The target is a phasin domain-containing protein from Azospirillum.

Target sequence: MNQFSPKSLETVAAQAKEQYEGLVKAGQEQTVKQFEQTATAAKEQFEKTAAQLLKSYEDLQAAGKANVEALIASSTIAAKGAEDLGREVVAYGQSALDKSITTGKALLTARTLQEVVELQNDFLKSSFDSLLAETSRLQELGTKVTNDALAPLNARVTATVETFSKPIAA

Starting minibinder sequence: REQLERDLRLVRRLLEGQESVPRRLREALEQAEARVRRSSSSGERPVYEAVAPAIRIAAAIVEFQNAFANAIIRARLRDLLRR

Computed backbone of the complex, before any changes:
Amino acid sequence: MNQFSPKSLETVAAQAKEQYEGLVKAGQEQTVKQFEQTATAAKEQFEKTAAQLLKSYEDLQAAGKANVEALIASSTIAAKGAEDLGREVVAYGQSALDKSITTGKALLTARTLQEVVELQNDFLKSSFDSLLAETSRLQELGTKVTNDALAPLNARVTATVETFSKPIAA
Amino acid sequence: REQLERDLRLVRRLLEGQESVPRRLREALEQAEARVRRSSSSGERPVYEAVAPAIRIAAAIVEFQNAFANAIIRARLRDLLRR
């Protein structure tokens, strides 16, 4: 558990210096000064990142507990959302069946063939329109569930990025 | 006689709708089921898993109701032709 010792950082810094020297040797490009400025900026960013990694190790252990809690919350929201979607489909099926039974009774009591044809045509149109409305409701519900389930996870991503992106106070 | 011809034209138009609606529902079902199989997205898979059963329910009910209505139409046409 000692991978973040000062000696490990010196080893990583030495590797970064070696990569810089390799870039200068291999780079035969339009602007040598631009390569040198880019390599210098990369070295500075690497040193800041390495120092930040050491500090972030302590923060990472605290964040691990929060991440587990966010995963549990997200899973709970997703499970309830799946249940709500299933209940909506069942309610749609019951309503659609009731409409079919109502139409069937009307067909049996219709007095003319024209009435039979009109009843069945109206049923076909209504059934298709009802399905379209149901798919829209399922899409709205599923989007809400997805957003609600992702919210705890997004909060952890934001907190993790903020923790590891903070500059070291001078 | 004119009434019978009008009634037969109404039945012909109904039969056309009776073929087209179930076909469109089957096509929608195949698309929804394909999206469930291809979806690795955590956000959209539960939606398409719910949409496919709703389409399957609608298709089954429409097919049953078409068969029921056709039986009634056939009986009414027989009565009209016998008088």
């Amino acid at each position: 558990m000692n991978q973040f010792s000062p000696k490990s950082l010196e080893t990583v810094a030495a590797q970064a210096k070696e990569q810089y020297e390799g870039l200068v040797k291999a780079g035969q490009e339009q602007t040598v000064k631009q390569f040198e400025q880019t390599a210098t900026a990369a070295k500075e960013q690497f040193e800041k990142t390495a120092a930040q990694l050491l500090k972030s190790y302590e923060d990472l252990q605290a964040a691990g507990k929060a991440n587990v809690e966010a995963l549990i919350a997200s899973s709970t929201i997703a499970a309830k959302g799946a249940e709500d979607l299933g209940r909506e489909v069942v309610a749609y099926g019951q309503s659609a069946l009731d409409k079919s039974i109502t139409t069937g009774k009307a067909l049996l009591t219709a007095r003319t063939l024209q009435e039979v044809v009109e009843l069945q045509n109206d049923f076909l149109k209504s059934s298709f329109d009802s399905l379209l409305a149901e798919t829209s409701r399922l899409q709205e519900l599923g989007t809400k569930v997805t957003n609600d389930a992702l919210a705890p996870l997004n909060a952890r991503v934001t907190a993790t990025v903020e923790t590891f992106s903070k500059p070291i106070a001078a | 006689r004119e009434q019978l011809e009008r009634d037969l034209r109404l039945v012909r138009r109904l039969l056309e709708g009776q073929e087209s609606v179930p076909r469109r529902l089957r096509e929608a079902l195949e698309q929804a089921e394909a999206r469930v199989r291809r979806s690795s997205s955590s956000g959209e898979r539960p939606v398409y898993e719910a949409v496919a059963p709703a389409i399957r329910i609608a298709a089954a009910i429409v097919e049953f109701q078409n068969a029921f209505a056709n039986a009634i139409i056939r009986a009414r046409l027989r009565d009209l032709l016998r008088r």

Every structure here is a computed model, and every effect on binding is inferred from those models rather than measured.

## Trial 1

Q: In the binder's second helix, Ile72 rests against target Leu107 and Val116, while Leu77 grazes target Leu113. What happens with Ile72 to His and Leu77 to Trp?

A: Computed binding drops sharply, and no reliable pose emerges. A polar histidine or a bulky tryptophan may fit this hydrophobic patch poorly, but their effects cannot be separated. The starting design remains the parent sequence, the best so far and the basis for the next edits.

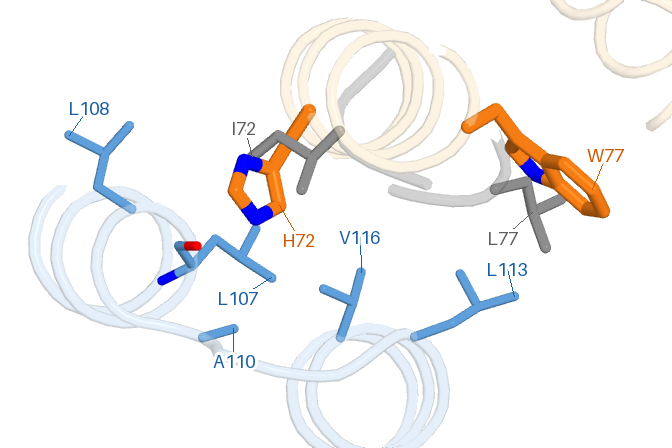
Ile72 to His and Leu77 to Trp near target Leu107, Leu113 and Val116, with old side chains gray, new ones orange and target residues blue. Dashes in these pictures mark polar contacts in a single prediction; the text goes by what most predictions agree on, which may be fewer bonds.

## Trial 2

Q: Pro53, within the binder's second helix, only brushes target Val89. How does Pro53 to Ala fare?

A: It comes out ahead in the prediction and enters the parent sequence. The contact with Val89 stays faint, so the benefit probably lies in the helix itself: alanine supplies a backbone hydrogen bond that proline cannot.

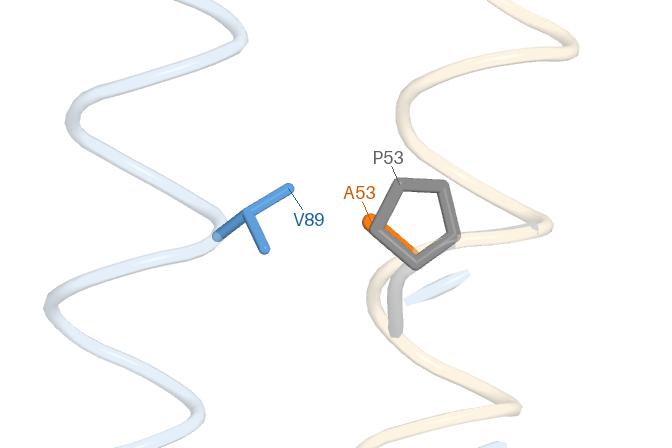
Pro53 to Ala beside target Val89.

## Trial 3

Q: Leu25 in the binder's first helix contacts target Phe128. In the second, Val47 meets target Gln139 and Gly142, and Ala50 meets Leu85 and Leu138. What follows from Leu25 to Ala, Val47 to Thr and Ala50 to Asn?

A: The variant falls far behind in the prediction, with no trustworthy placement on the target. Shortening Leu25 plausibly removes hydrophobic cover from Phe128, though that edit is not tested alone.

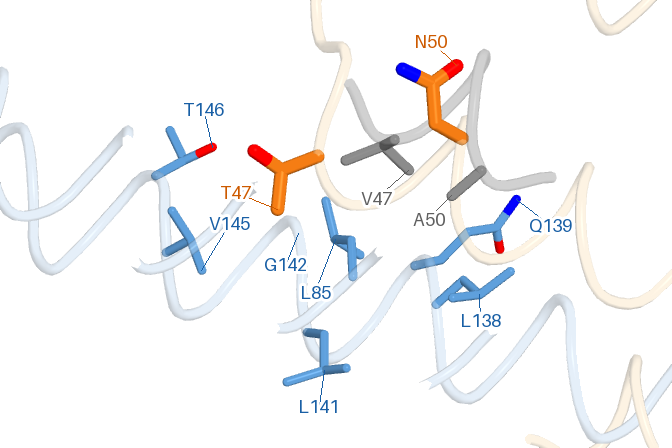
Val47 to Thr and Ala50 to Asn near target Leu85, Leu138 and Gln139, with the variant laid onto the earlier pose.

## Trial 4

Q: Binder Val47 touches target Gln139 and Gly142; far along the same helix, Ile73 touches target Leu113 and Val116. What do Val47 to Thr and Ile73 to Val do?

A: Computed binding goes down steeply. Thr47 hydrogen-bonds to target Thr146, and Val73 meets Leu107, Val116 and Gln120. The binder shifts, gaining contacts at target Thr135 and Gln139 while its Ala50, Ala54 and Ile55 lose Leu138, Tyr92 and Leu131. The loss may reflect this displaced pose more than either side chain's chemistry.

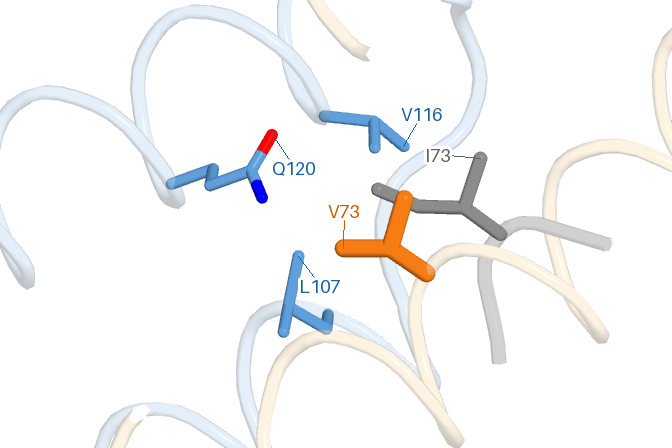
Ile73 to Val near target Leu107, Val116 and Gln120, with the old binder laid onto the new pose.

## Trial 5

Q: Pro46, early in the binder's second helix, skims target Leu85. Binder Arg76 hydrogen-bonds to the backbone of target Ala110 and Arg111, in a loop. What is the effect of Pro46 to Ala and Arg76 to Met?

A: Computed binding goes up, and both edits join the parent sequence. Ala46 still skims Leu85, while Met76 lies against target Ala110, Arg111, Thr112, Leu113 and Val116. Flexible, nonpolar methionine may suit this surface, and alanine may steady the helix; either could account for the gain.

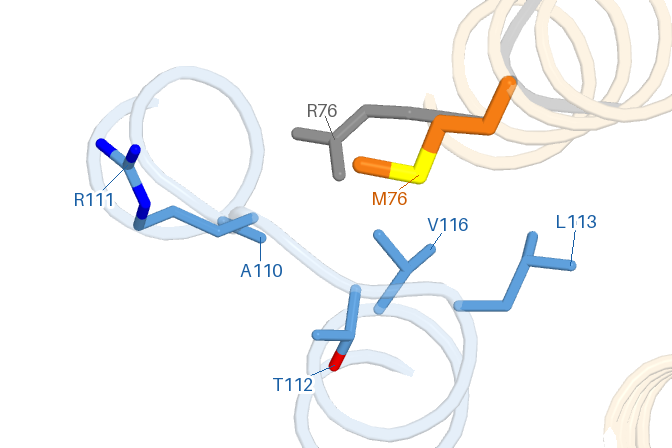
Arg76 to Met at target Ala110 through Leu113 and Val116, with the old binder laid onto the new pose.

## Trial 6

Q: On the binder's second helix, Arg56 grazes target Gln34, Phe68 contacts target Ala16, Tyr20, Gly104, Leu107 and Leu108, and Ala69 meets target Gln120. How do Arg56 to Tyr, Phe68 to Trp and Ala69 to Met compare?

A: They come out far behind in the prediction. Tyr56 finds no lasting partner, Trp68 keeps only Gly104, and Met69 reaches Val116 as well as Gln120. Larger side chains at 68 and 69 may crowd the site, although no edit can be singled out.

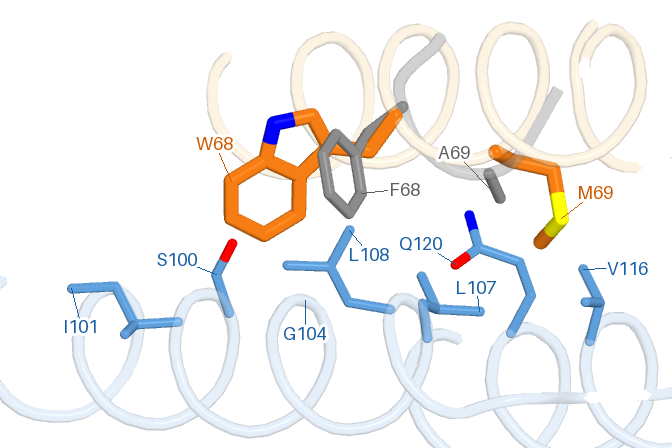
Phe68 to Trp and Ala69 to Met near target Gly104, Leu107, Leu108, Val116 and Gln120.

## Trial 7

Q: Binder Ala50 sits against target Leu138, and binder Arg56 hardly reaches target Gln34. What comes of Ala50 to Asn and Arg56 to Ser?

A: Computed binding is about level, so the parent sequence stays. Asn50 touches target Leu85, Val89 and Leu138, while Ser56 makes no steady contact. Position 50 seems to tolerate a polar group, making Asn50 a less likely cause of the loss in trial 3.

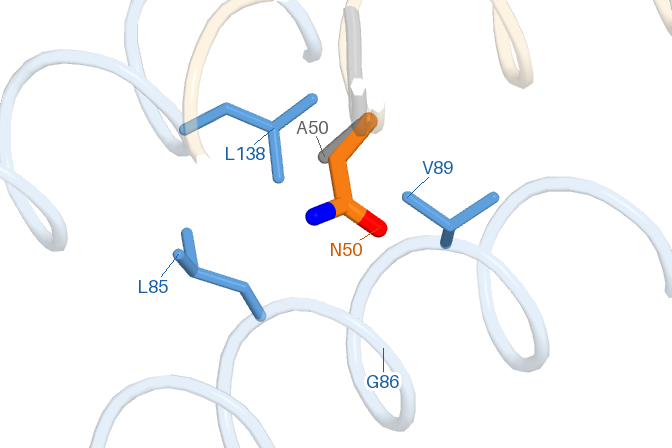
Ala50 to Asn among target Leu85, Val89 and Leu138.

## Trial 8

Q: In the binder's second helix, Ile55 contacts target Leu131 and Ala69 contacts target Gln120. What happens with Ile55 to Phe and Ala69 to Val?

A: There is a large fall in computed binding. Phe55 keeps Leu131 and Val69 adds target Leu107, but binder Arg24 loses target Phe128, as it also does in trial 6. Both variants enlarge position 69, which suggests limited room there, though Phe55 could also be responsible.

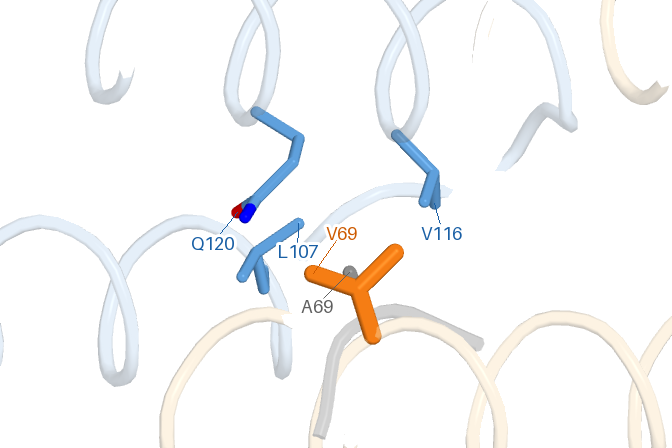
Ala69 to Val near target Leu107, Val116 and Gln120.

## Trial 9

Q: Ala60, midway along the binder's second helix, has no steady target contact. Does Ala60 to Gly matter?

A: The prediction hardly moves, and the edit is not kept. Gly60 also stays clear of the target. Glycine tends to loosen helices, but any such cost goes unseen here.

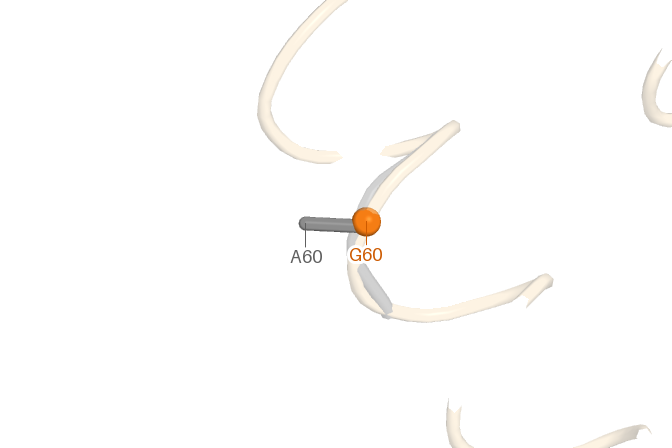
Ala60 to Gly, with no target residue close enough to draw.

## Trial 10

Q: Leu80, near the end of the binder's second helix, brushes target Leu113. What does Leu80 to Asn do?

A: Computed binding holds steady, leaving the parent sequence unchanged. Asn80 has no lasting contact, and binder Met76 loses Leu113. These peripheral contacts apparently contribute little.

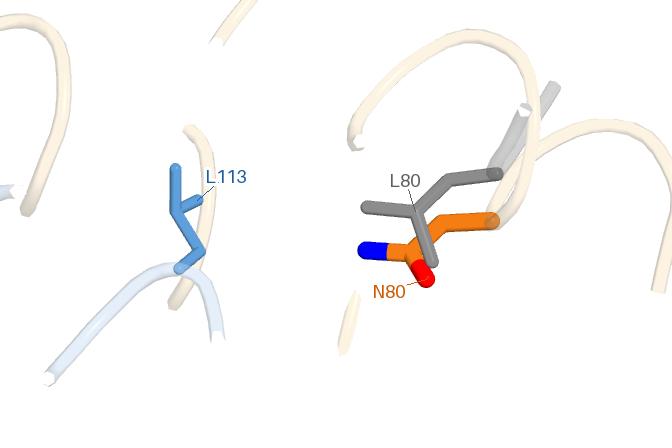
Leu80 to Asn near target Leu113.

## Trial 11

Q: Binder Val47 leans on target Gln139. How does Val47 to Ser fare?

A: It finishes about even in the prediction and is not adopted. Ser47 hydrogen-bonds to the backbone of target Leu138, and binder Ala50 picks up target Leu85. The new interactions may simply offset the valine's lost packing.

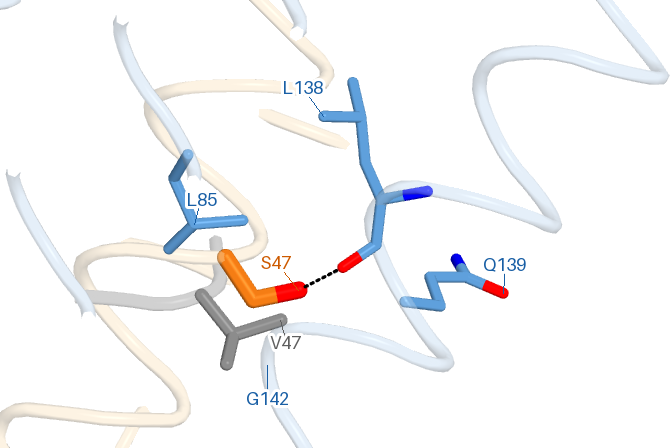
Val47 to Ser near target Leu138, Gln139 and Gly142.

## Trial 12

Q: Ile57, in the binder's second helix, contacts target Thr31, Tyr92 and Gly93. What follows from Ile57 to Tyr?

A: Computed binding is essentially unchanged, so Ile57 stays. Tyr57 keeps Gly93 and trades the other partners for target Val89. Glycine's lack of a side chain may leave room for either shape.

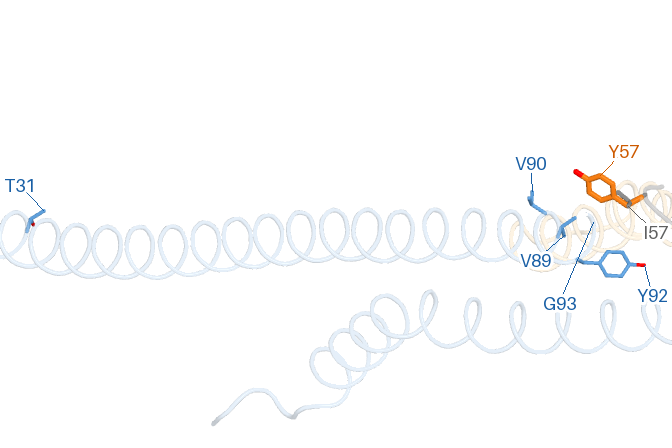
Ile57 to Tyr near target Thr31, Val89, Tyr92 and Gly93.

## Trial 13

Q: Binder Ala53 grazes target Val89, Ala54 rests on target Tyr92, and Ala69 meets target Gln120. What do Ala53 to Val, Ala54 to Arg and Ala69 to Asp produce?

A: The variant lands far behind in the prediction and has no dependable pose. Charged groups are costly to bury where alanines sat close to the target, and valine and aspartate favor helices less than alanine. Any of these could contribute.

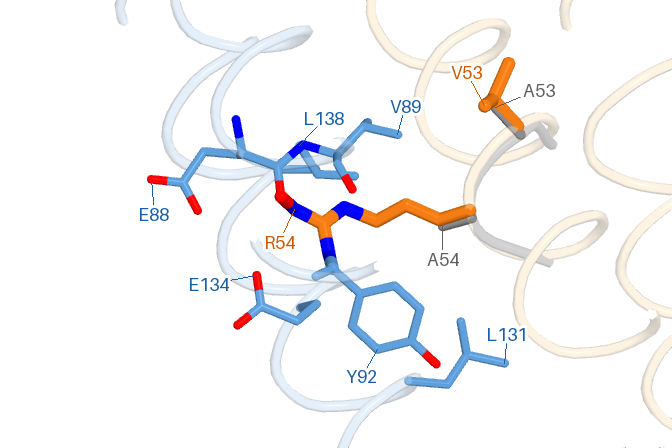
Ala53 to Val and Ala54 to Arg near target Val89, Tyr92, Leu131 and Leu138.

## Trial 14

Q: Binder Ala69 touches target Gln120, and binder Leu77 now touches target Leu113. What is the effect of Ala69 to Ser and Leu77 to Ile?

A: Computed binding stays about where it was, and neither edit is kept. Ser69 preserves the Gln120 contact, while Ile77 has no steady partner. Serine is close to alanine in size, consistent with position 69 preferring something small and uncharged.

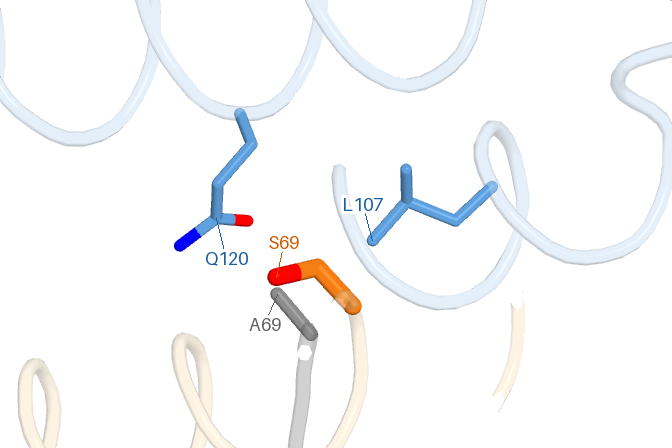
Ala69 to Ser near target Leu107 and Gln120.

## Trial 15

Q: Val11, in the binder's first helix, contacts target Leu113; Ala50, in the second, contacts target Leu138. How do Val11 to Met and Ala50 to Glu compare?

A: They roughly tie with the parent sequence in the prediction and are set aside. Met11 keeps Leu113, and Glu50 touches target Leu85, Val89 and Leu138, as Asn50 did. Its carbon chain may pack there while the charge stays exposed.

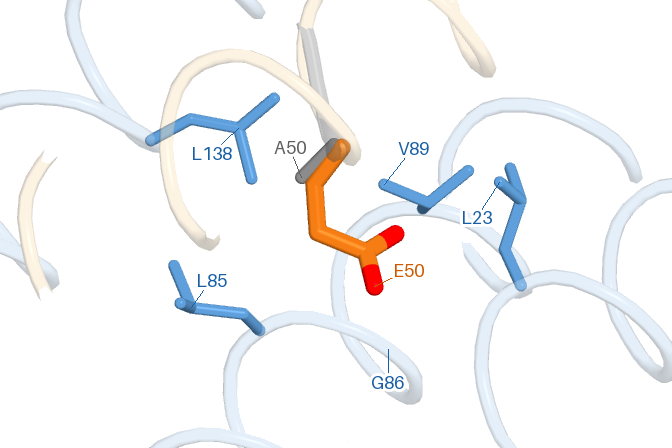
Ala50 to Glu near target Leu85, Val89 and Leu138, with the old binder laid onto the new pose.

## Trial 16

Q: Ser42, at the start of the binder's second helix, touches target Gln45. Binder Val47 meets target Gln139, and Ile73 meets target Leu113 and Val116. What happens with Ser42 to Gly, Val47 to Thr and Ile73 to Val?

A: This combination comes out ahead in the prediction and becomes the parent sequence. Gly42 has no steady contact, Thr47 touches Gln139 and Gly142, and Val73 keeps Leu113. Binder Tyr48 gains a hydrogen bond to Gln139, while packing around Leu113 rearranges.

Thr47 and Val73 also appear in trial 4, with a large predicted loss. They now accompany Gly42, Ala46 and Met76, so their effect seems to depend on context. The contacts do not reveal which edit brings the gain.

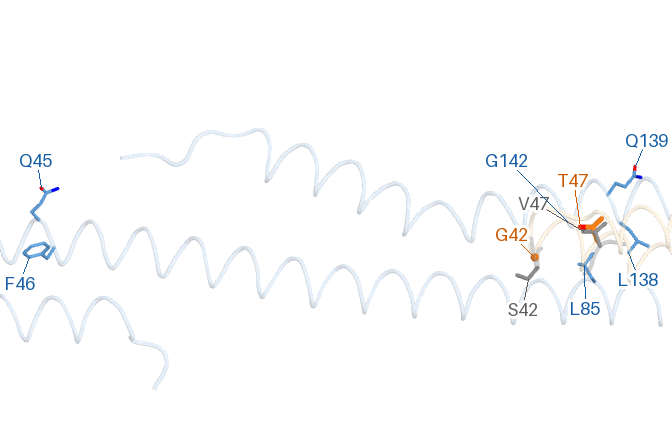
Ser42 to Gly and Val47 to Thr near target Gln45, Gln139 and Gly142.

## Trial 17

Q: Binder Ile72 now only brushes target Leu107, Leu108 and Val116. What does Ile72 to Leu do?

A: Computed binding shows no clear change, and Ile72 stays. Leu72 settles against Leu107 and Val116, while binder Met76 loses target Ala110. Either aliphatic side chain seems to suit this hydrophobic patch.

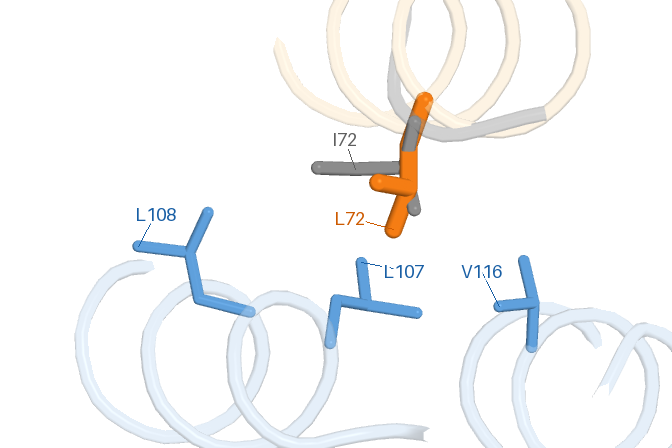
Ile72 to Leu beside target Leu107, Leu108 and Val116.

## What this target wants

The best design comes from trial 16 and is far ahead of the start in computed binding, with a confidently predicted interface. It carries Ser42 to Gly, Pro46 to Ala, Val47 to Thr, Pro53 to Ala, Ile73 to Val and Arg76 to Met.

Final sequence: REQLERDLRLVRRLLEGQESVPRRLREALEQAEARVRRSSSGGERATYEAVAAAIRIAAAIVEFQNAFANAIVRAMLRDLLRR

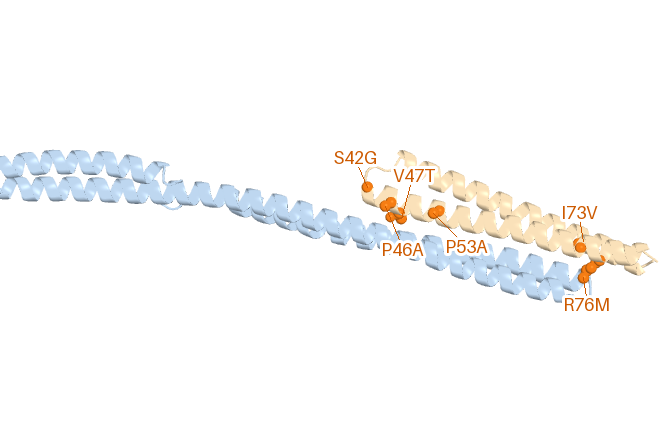
The final complex, with the target pale blue, the binder pale orange and side chains that differ from the start as orange spheres.

The predictions favor a long, largely nonpolar face on the binder's second helix. Val51, Ile55, Ala58 and Ile61 cover target Leu138, Leu131 and Leu97, Phe68 lies over Gly104, Leu107 and Leu108, and Met76 meets the loop at Ala110 to Thr112. From the first helix, Leu10, Leu14 and Leu25 cover target Leu113, Val117 and Phe128. Binder Tyr48, Gln65 and Asn66 hydrogen-bond to target Gln139, Ser100 and Gln120. Many of these positions are never edited, so their importance is inferred from the model.

On the binder, the predictions favor alanine over proline at 53, a small uncharged residue at 69 and an aliphatic one at 72. Positions 47, 50, 57, 60 and 80 accept some variety, though extra contacts alone do not ensure a predicted gain. Variants that add bulk at 55, 68 or 69, put charge at 54 and 69, shorten Leu25, or pair His72 with Trp77 all fall far behind in the prediction. Each involves combined edits, so these are patterns to avoid rather than verdicts on single residues.